Researcher: The target is a DUF4286 family protein from Bacteroidota: MEVKESTANEMLYNVTVSIEPSLEPDWLLWMQTIHIPEVLKTQCFSRCVLSKVNGNEPNECTYSILYWAKDQVALNHYFNTYAEELQQQHKLRYDGNFVAFRTTMDLINTILA

The starting binder is a nanobody, numbered sequentially along its chain: QVQLVESGGGLVRPGGSLRLSCAASGSLPDFGLMGWYRQAPGKQRELVARIWLSGSPYYADSVKGRFTISRDNAKNAVYLQMNSLKPEDTAVYYCNAIDRENIRLEYWGQGTQVTVSS

Modelled complex:
């Protein structure tokens, strides 16, 4: 199997979240120990990378949660079957204390040094 | 179409008070974050205060203890109570809001002038 074919079919799902700063430690713990693992247990994604966005505004707590799906079928399955419930879990815990933005992307290539 | 409308600016003497108000027009979108920025002539726009939908506030160091931000979620309104005003607070004050479900949907008011002068 060629690496180019594997990466050409992959989909990325990114969630950008800004969280109220006093909740940042709790949110990070819950995301890493509960929420992201539950998303991965759906088996729709093979990998997740959680990163803090380095911004210029004071008091900014913004994160990228980037998921890999093997293809569009896996990504569609996630959105049709699991996404609403998992997003509701996040809302119930942090409602009023976050803003978010969600993006899906076609993985074009991974280029290694 | 969502529009933010500011009011409450004006001319006051040093040590005086003003209350700024900002309300969204149209139906009741839920803003996750609302706040106030200001811009004095020849200076960059700076964040003054912001408030989350939950009511949690943030204040710039220059206004902490003198200004109070609050919001009325039922009205989609945000307020800035400005006490102990100084000449350095003279600026155009802008209302800002960010959509609860999309950080990229950011809204600005037209601005209201605050002048602190003897």
């Amino acid at each position: 199997m060629e690496v180019k074919e594997s990466t050409a079919n992959e989909m990325l799902y990114n969630v950008t979240v800004s969280i109220e700063p006093s909740l940042e430690p709790d949110w990070l713990l819950w995301m890493q120990t509960i929420h992201i693992p539950e998303v991965l247990k759906t088996q729709c994604f093979s990998r997740c990378v959680l990163s803090k966005v380095n911004g210029n505004e004071p008091n900014e707590c913004t994160y990228s949660i980037l998921y890999w799906a093997k293809d569009q079928v896996a990504l569609n399955h996630y959105f049709n079957t699991y996404a609403e419930e998992l997003q509701q879990q996040h809302k119930l815990r942090y409602d009023g204390n976050f803003v978010a933005f969600r993006t899906t992307m076609d993985l074009i290539n991974t280029i290694l040094a | 179409q969502v529009q933010l409308v500011e009011s409450g600016g004006g001319l006051v003497r040093p040590g005086g008070s003003l209350r700024l108000s900002c309300a969204a027009s149209g139906s009741l979108p839920d803003f996750g974050l609302m706040g106030w920025y200001r811009q004095a002539p020849g200076k960059q726009r700076e964040l003054v205060a912001r408030i989350w939908l939950s009511g949690s506030p943030y204040y710039a160091d220059s206004v902490k203890g003198r200004f109070t931000i609050s919001r009325d979620n039922a009205k989609n309104a945000v307020y800035l109570q400005m006490n102990s005003l100084k000449p350095e607070d003279t600026a155009v004050y802008y209302c800002n809001a960010i959509d609860r479900e999309n950080i990229r949907l950011e809204y600005w008011g037209q601005g209201t002038q605050v002048t602190v002068s003897s």

Where does it sit?

Modeller: Its CDR2 loop lies against target Ser18 to Pro21, Asn59 and Gly96 to Val99. CDR3 follows the target strand through Phe101 and reaches Lys91 and Asp95. All the complexes are models, and the binding outcomes drawn from them are predictions, not measurements.

Researcher: Ser54 in CDR2 hydrogen-bonds to target Asn97 and, backbone to backbone, to Gly96. Is S54P worth it?

Modeller: Probably not; binding is predicted to fall sharply. No reliable complex emerges. Proline lacks both the hydroxyl and the backbone NH, and restricts the turn, so it probably disrupts those bonds.

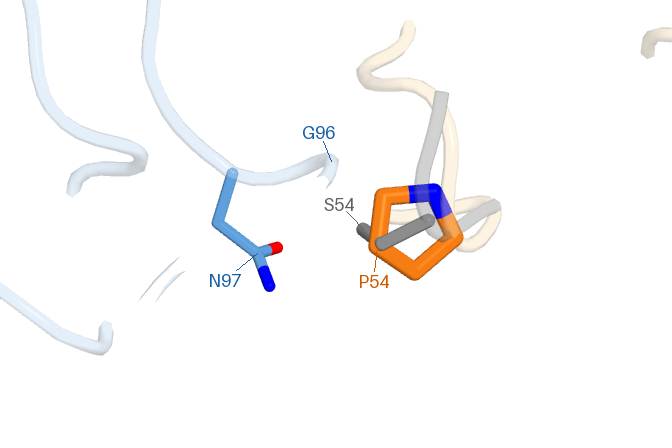
S54P beside target Gly96 and Asn97, with the old side chain gray, the new one orange and target residues blue. Each close-up shows one of several predicted models, with close polar atoms joined by dashes; a bond that most other predictions lack is treated as absent in the text.

Researcher: Gly32 in CDR1 grazes target Gly96 and Val99, while Arg50 in CDR2 has no stable partner. Does G32L+R50K improve recognition?

Modeller: No, predicted recognition is far worse. The binder cannot be placed with confidence, so there are no contacts to show which change is responsible.

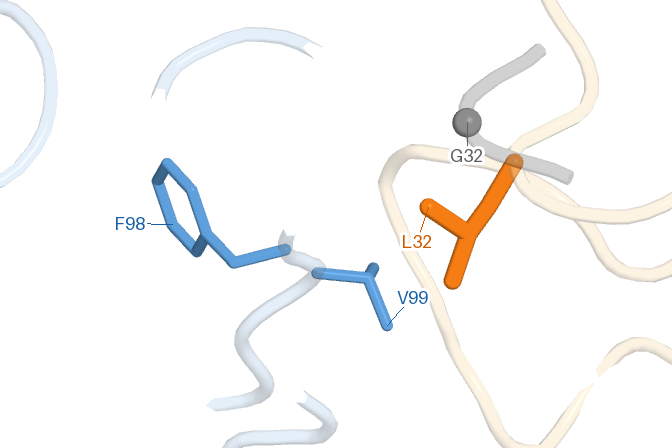
G32L near target Phe98 and Val99.

Researcher: Ser56 in CDR2 hydrogen-bonds to target Glu20. Ile103 in CDR3 meets target Thr16, Val99 and Ala100, with a backbone bond to the last. Before I order R50S+S56K+I103P, does it hurt binding?

Modeller: No, it is predicted to help, and this design becomes the incumbent. Ser50 hydrogen-bonds to target Asn59, Lys56 rests against Glu20, and Pro103 covers Val99 to Phe101, giving up the backbone bond. Binder Leu47 and Trp52 also gain contacts with the Asn59 loop, though binder Tyr37 loses target Glu57. Removing the bulky arginine may let that loop approach, but no single change can be credited.

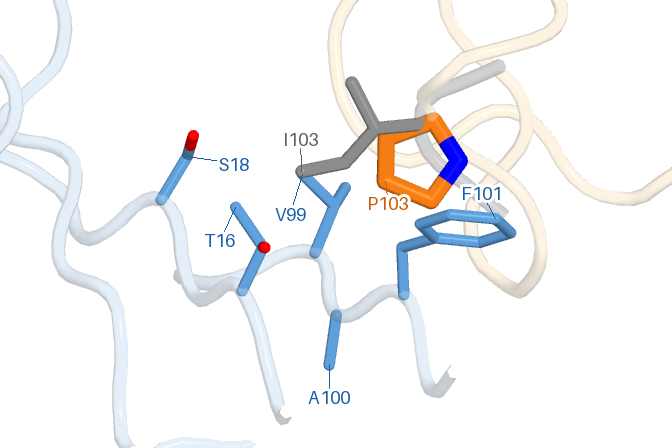
I103P with target Thr16, Val99, Ala100 and Phe101.

Researcher: Arg100 in CDR3 forms a salt bridge with target Asp95, close to the like charge of Lys91. Sort R100K: stronger, weaker or no change?

Modeller: No change is predicted, so Arg100 stays. Lysine keeps the salt bridge, suggesting that either positive side chain serves.

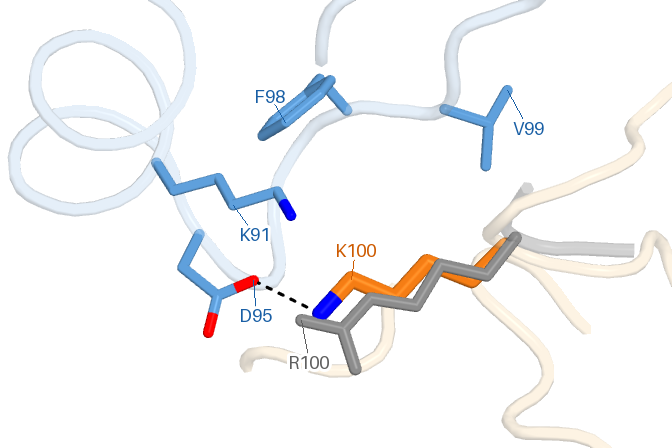
R100K near target Lys91 and Asp95.

Researcher: Binder Ser50 bonds to target Asn59, and Asp99 in CDR3 just brushes target Val99. How does S50G+D99E compare with the incumbent?

Modeller: It is predicted to bind worse. Glu99 remains marginal, while Gly50 loses the hydrogen bond, and binder Leu47 and Trp52 also let go of Asn59. A looser hold on that loop may outweigh the contacts gained along the target strand.

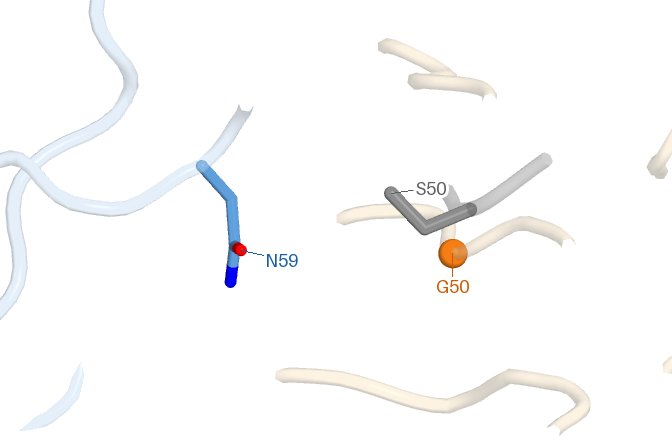
S50G beside target Asn59.

Researcher: In CDR1, Pro29 makes no lasting contact and Leu33 hardly reaches target Asn59. Is P29L+L33M worth it?

Modeller: Probably, yes. A gain in binding is predicted, and both changes carry forward. Met33 settles against Asn59, while Leu29 stays uninvolved. Methionine's longer, flexible side chain is a plausible cause, though replacing proline could also reshape CDR1.

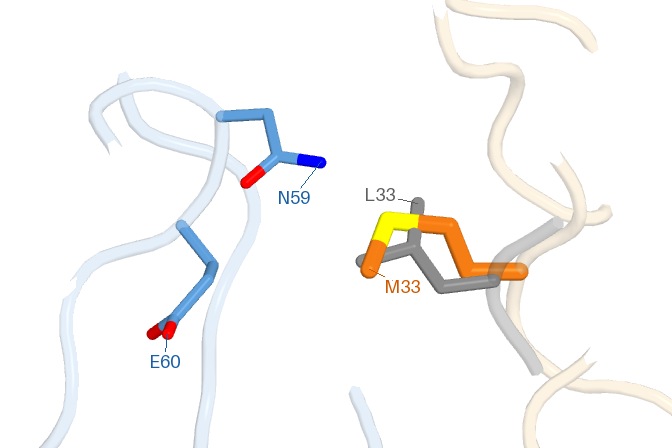
L33M with target Asn59 and Glu60.

Researcher: Arg104 in CDR3 lies against target Phe101. Does R104K improve recognition?

Modeller: No; predicted recognition is unaffected, and arginine stays. Lysine keeps the contact, probably because it too can lay a long, positively tipped chain against the ring.

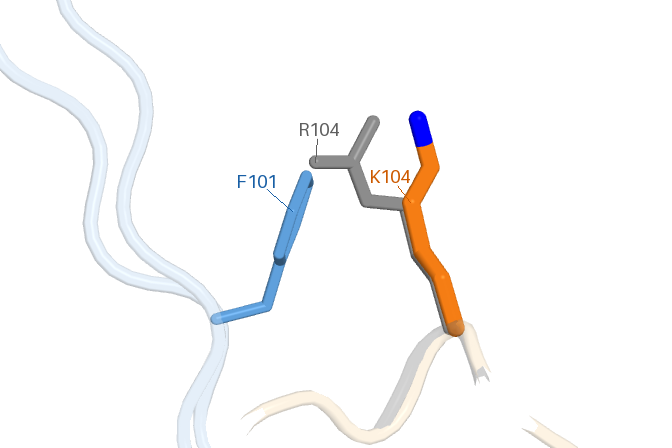
R104K beside target Phe101.

Researcher: Tyr58 in CDR2 covers target Pro58 and Asn59. Y58W+R100Q+P103Q also replaces the partners of target Asp95 and the Val99 strand. Would it hurt binding?

Modeller: Yes, binding is expected to suffer. Trp58 keeps both contacts, Gln100 trades the salt bridge for hydrogen bonds and packing, and Gln103 only skims target Phe101. The lost charge and the lost proline packing could both contribute.

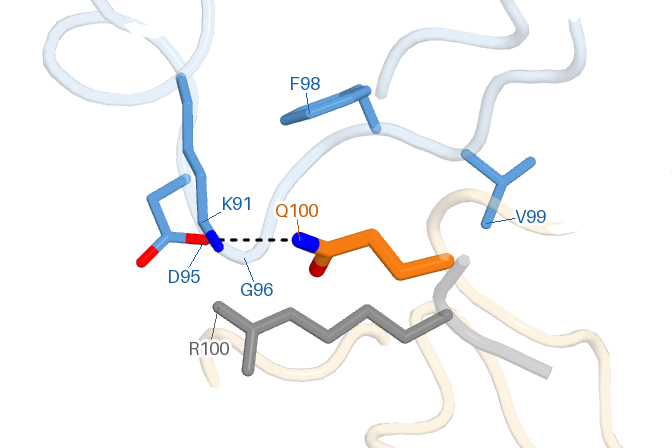
R100Q with target Lys91, Asp95 and Phe98.

Researcher: Binder Gly32 still only grazes target Gly96 and Val99. Which bin for G32V: stronger, weaker or no change?

Modeller: No change in predicted binding, so glycine stays. Valine reaches target Val99, but that extra hydrophobic contact apparently brings little net benefit.

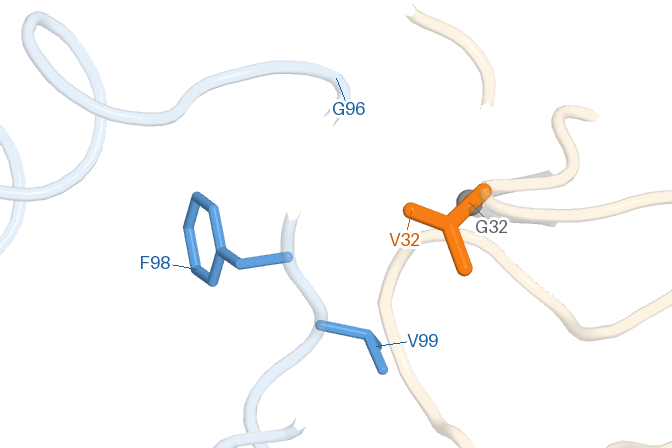
G32V near target Gly96, Phe98 and Val99.

Researcher: Glu101 in CDR3 now sits at the fringe of target Lys91 and Ala100. Following E101D, how does the design compare?

Modeller: It is predicted to bind comparably, and is not adopted. The shorter aspartate only brushes Ala100, so there was probably little to lose.

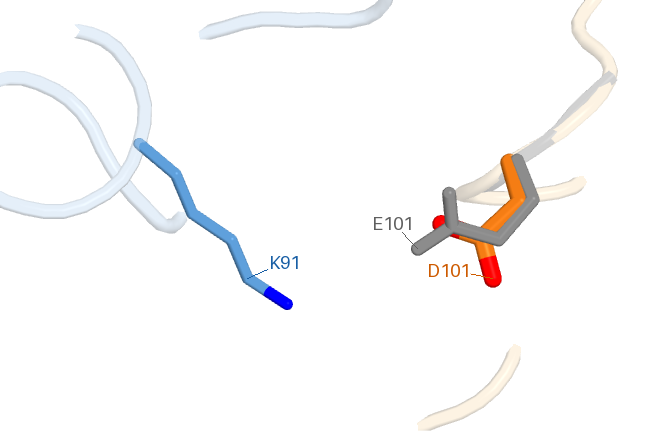
E101D near target Lys91.

Researcher: What about R100Q alone, replacing the arginine paired with target Asp95? Worth it?

Modeller: Probably not; binding is predicted to fall. Gln100 hydrogen-bonds to target Asp95, Gly96 and Ala100 and leans on Phe98, while binder Glu101 gains a salt bridge to target Arg102. Since lysine is tolerated, the likely lesson is that these additions cannot replace a positive charge beside Asp95.

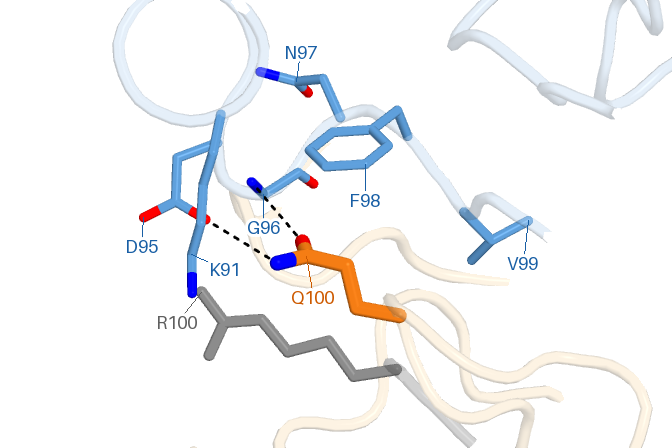
R100Q among target Asp95, Gly96, Asn97 and Phe98.

Researcher: Leu53 in CDR2 rests on target Gly96 and bonds to its backbone; binder Ser50 and Arg100 hold Asn59 and Asp95. Does S50I+L53Y+R100K improve recognition?

Modeller: No, predicted recognition worsens greatly. Tyr53 and Lys100 preserve the main contacts, but Ile50 touches Asn59 without a hydrogen bond, and binder Met33, Leu47 and Trp52 each lose a contact with that loop. R100K was neutral alone, so suspicion falls on the bulkier, nonpolar Ile50, without clearing Tyr53.

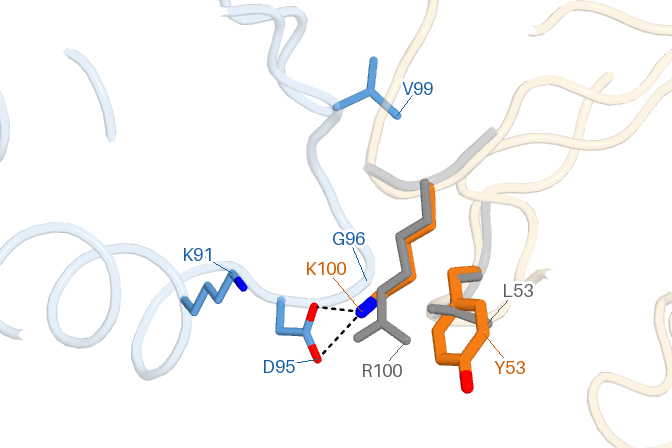
R100K and L53Y with target Lys91, Asp95 and Gly96.

Researcher: Asn102 in CDR3 now scarcely meets target Phe101. Before N102D goes on the order sheet, does it hurt?

Modeller: No, it helps predicted binding and joins the incumbent. Asp102 only grazes target Ala100 and Phe101. It adds negative charge with little change in shape, but the contacts do not explain the gain.

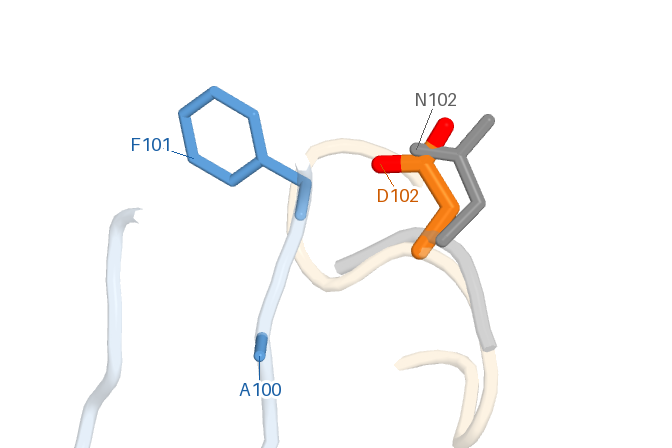
N102D beside target Ala100 and Phe101.

Researcher: Binder Gly32 skims target Val99, Tyr58 covers Pro58 and Asn59, and Pro103 lies along the Val99 strand. Is G32A+Y58L+P103S stronger, weaker or unchanged?

Modeller: Much weaker, by prediction. Ala32 reaches Val99, and Ser103 restores a backbone bond to target Ala100 but leaves Phe101. Leu58 loses target Pro58, and binder Met33 and Leu47 come off the same loop. Lost packing at both patches may be the cause.

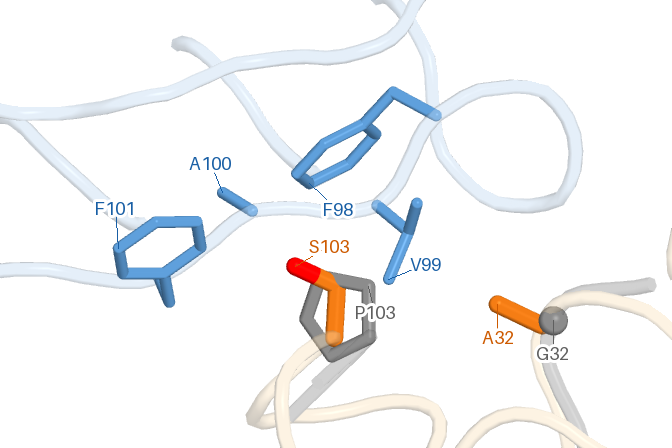
P103S and G32A with target Phe98 to Phe101.

Researcher: Binder Leu53 and Ser54 both bond to the backbone of target Gly96, and Lys56 rests on Glu20. How does L53I+S54E+K56T compare with the incumbent?

Modeller: It is predicted to bind far worse. Ile53 keeps its bond, but Glu54 touches target Gly96 and Asn97 without serine's hydrogen bonds, and Thr56 nearly leaves Glu20. Together with S54P, this suggests a close fit for serine, although the other changes may share the blame.

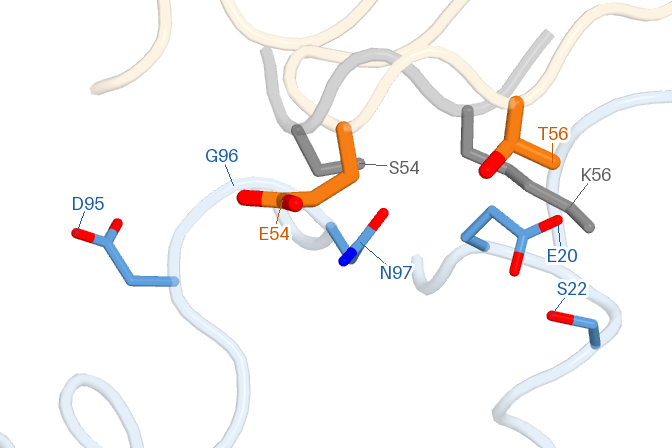
S54E and K56T near target Glu20, Gly96 and Asn97.

Researcher: Trp52 in CDR2 nestles among target Ile19, Glu20, Glu60, Asn97 and Phe98, bonding to the Asn59 backbone. Is W52F+L53H+R100Y worth it, given that it also replaces partners of Gly96 and Asp95?

Modeller: Probably not; a large loss is predicted, with no dependable binding geometry. Phenylalanine lacks tryptophan's breadth and ring NH, and tyrosine lacks arginine's charge. Either could matter, as could His53.

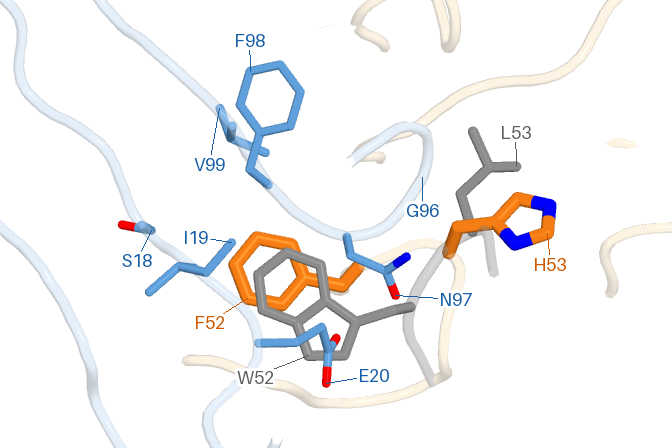
W52F and L53H with target Ile19, Glu20, Gly96, Asn97 and Phe98.

Researcher: Back to binder Arg104, against target Phe101. Does R104L improve recognition?

Modeller: No, modelled recognition drops steeply. Leucine makes no stable contact. Since lysine works here, the position probably needs reach, positive charge or both, as in a cation's attraction to an aromatic ring.

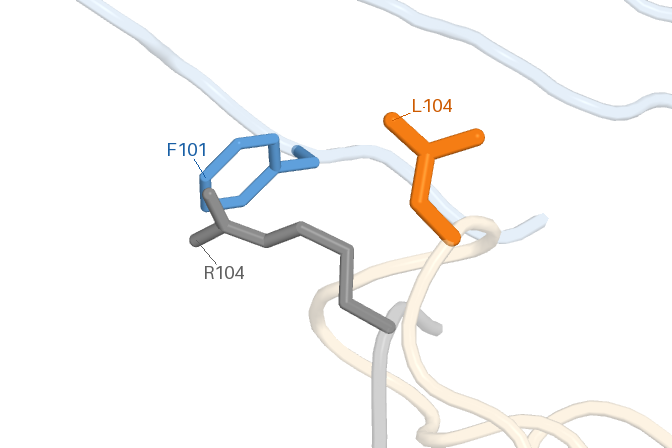
R104L beside target Phe101.

Researcher: Binder Tyr58 lies over target Pro58 and Asn59. Before I order Y58F, does it hurt binding?

Modeller: No, it is predicted to be essentially neutral, and tyrosine stays. Phenylalanine keeps both contacts, so the hydroxyl appears dispensable.

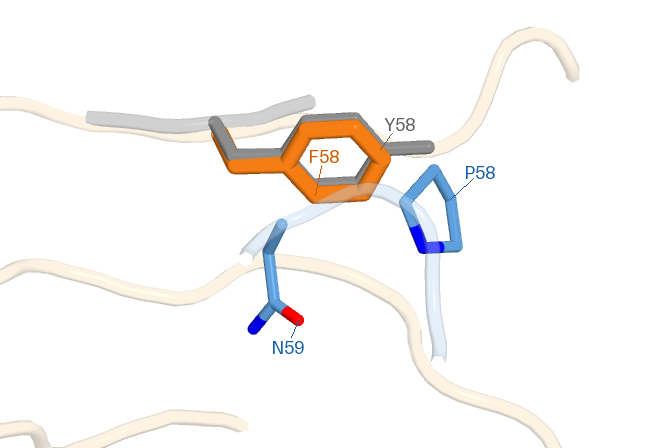
Y58F with target Pro58 and Asn59.

Researcher: Which design is best overall?

Modeller: The one carrying P29L+L33M+R50S+S56K+N102D+I103P. It has a confidently modelled interface and is predicted to bind far better than the start.

Its sequence is: QVQLVESGGGLVRPGGSLRLSCAASGSLLDFGMMGWYRQAPGKQRELVASIWLSGKPYYADSVKGRFTISRDNAKNAVYLQMNSLKPEDTAVYYCNAIDREDPRLEYWGQGTQVTVSS

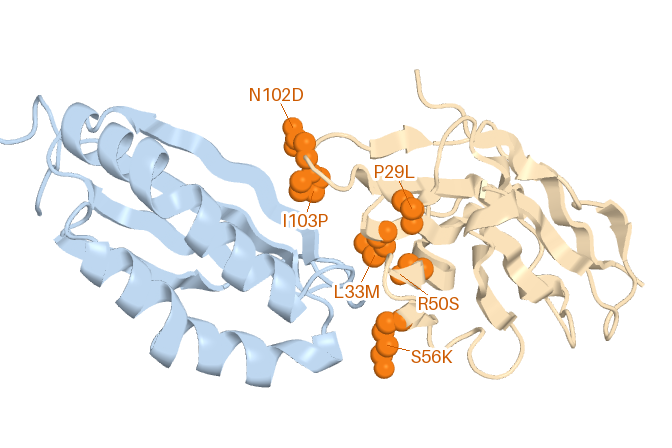
The final complex, with the target pale blue, the binder pale orange and side chains that differ from the start as orange spheres.

Researcher: What does this target want from a binder?

Modeller: The predictions favor a CDR2 that holds two target loops. At the Asn59 loop, that means a small hydrogen-bonding serine at binder position 50 and a tyrosine or phenylalanine ring at 58, supported by Met33 and Leu47. At the Gly96 loop, it means backbone bonds from Leu53 and Ser54, with the broad Trp52 spanning the two loops. In CDR3, they favor arginine or lysine at 100 for target Asp95 and at 104 for target Phe101, along with Pro103 on the strand and, for unclear reasons, Asp102.

They argue against proline at 54, glutamine at 100 and leucine at 104. Glycine or isoleucine at 50, glutamate at 54, and replacements for Trp52 or Pro103 also look risky, though that evidence comes from combined changes. Extra contacts alone are a poor guide, as Val32 and Gln100 both add them without improving predicted binding.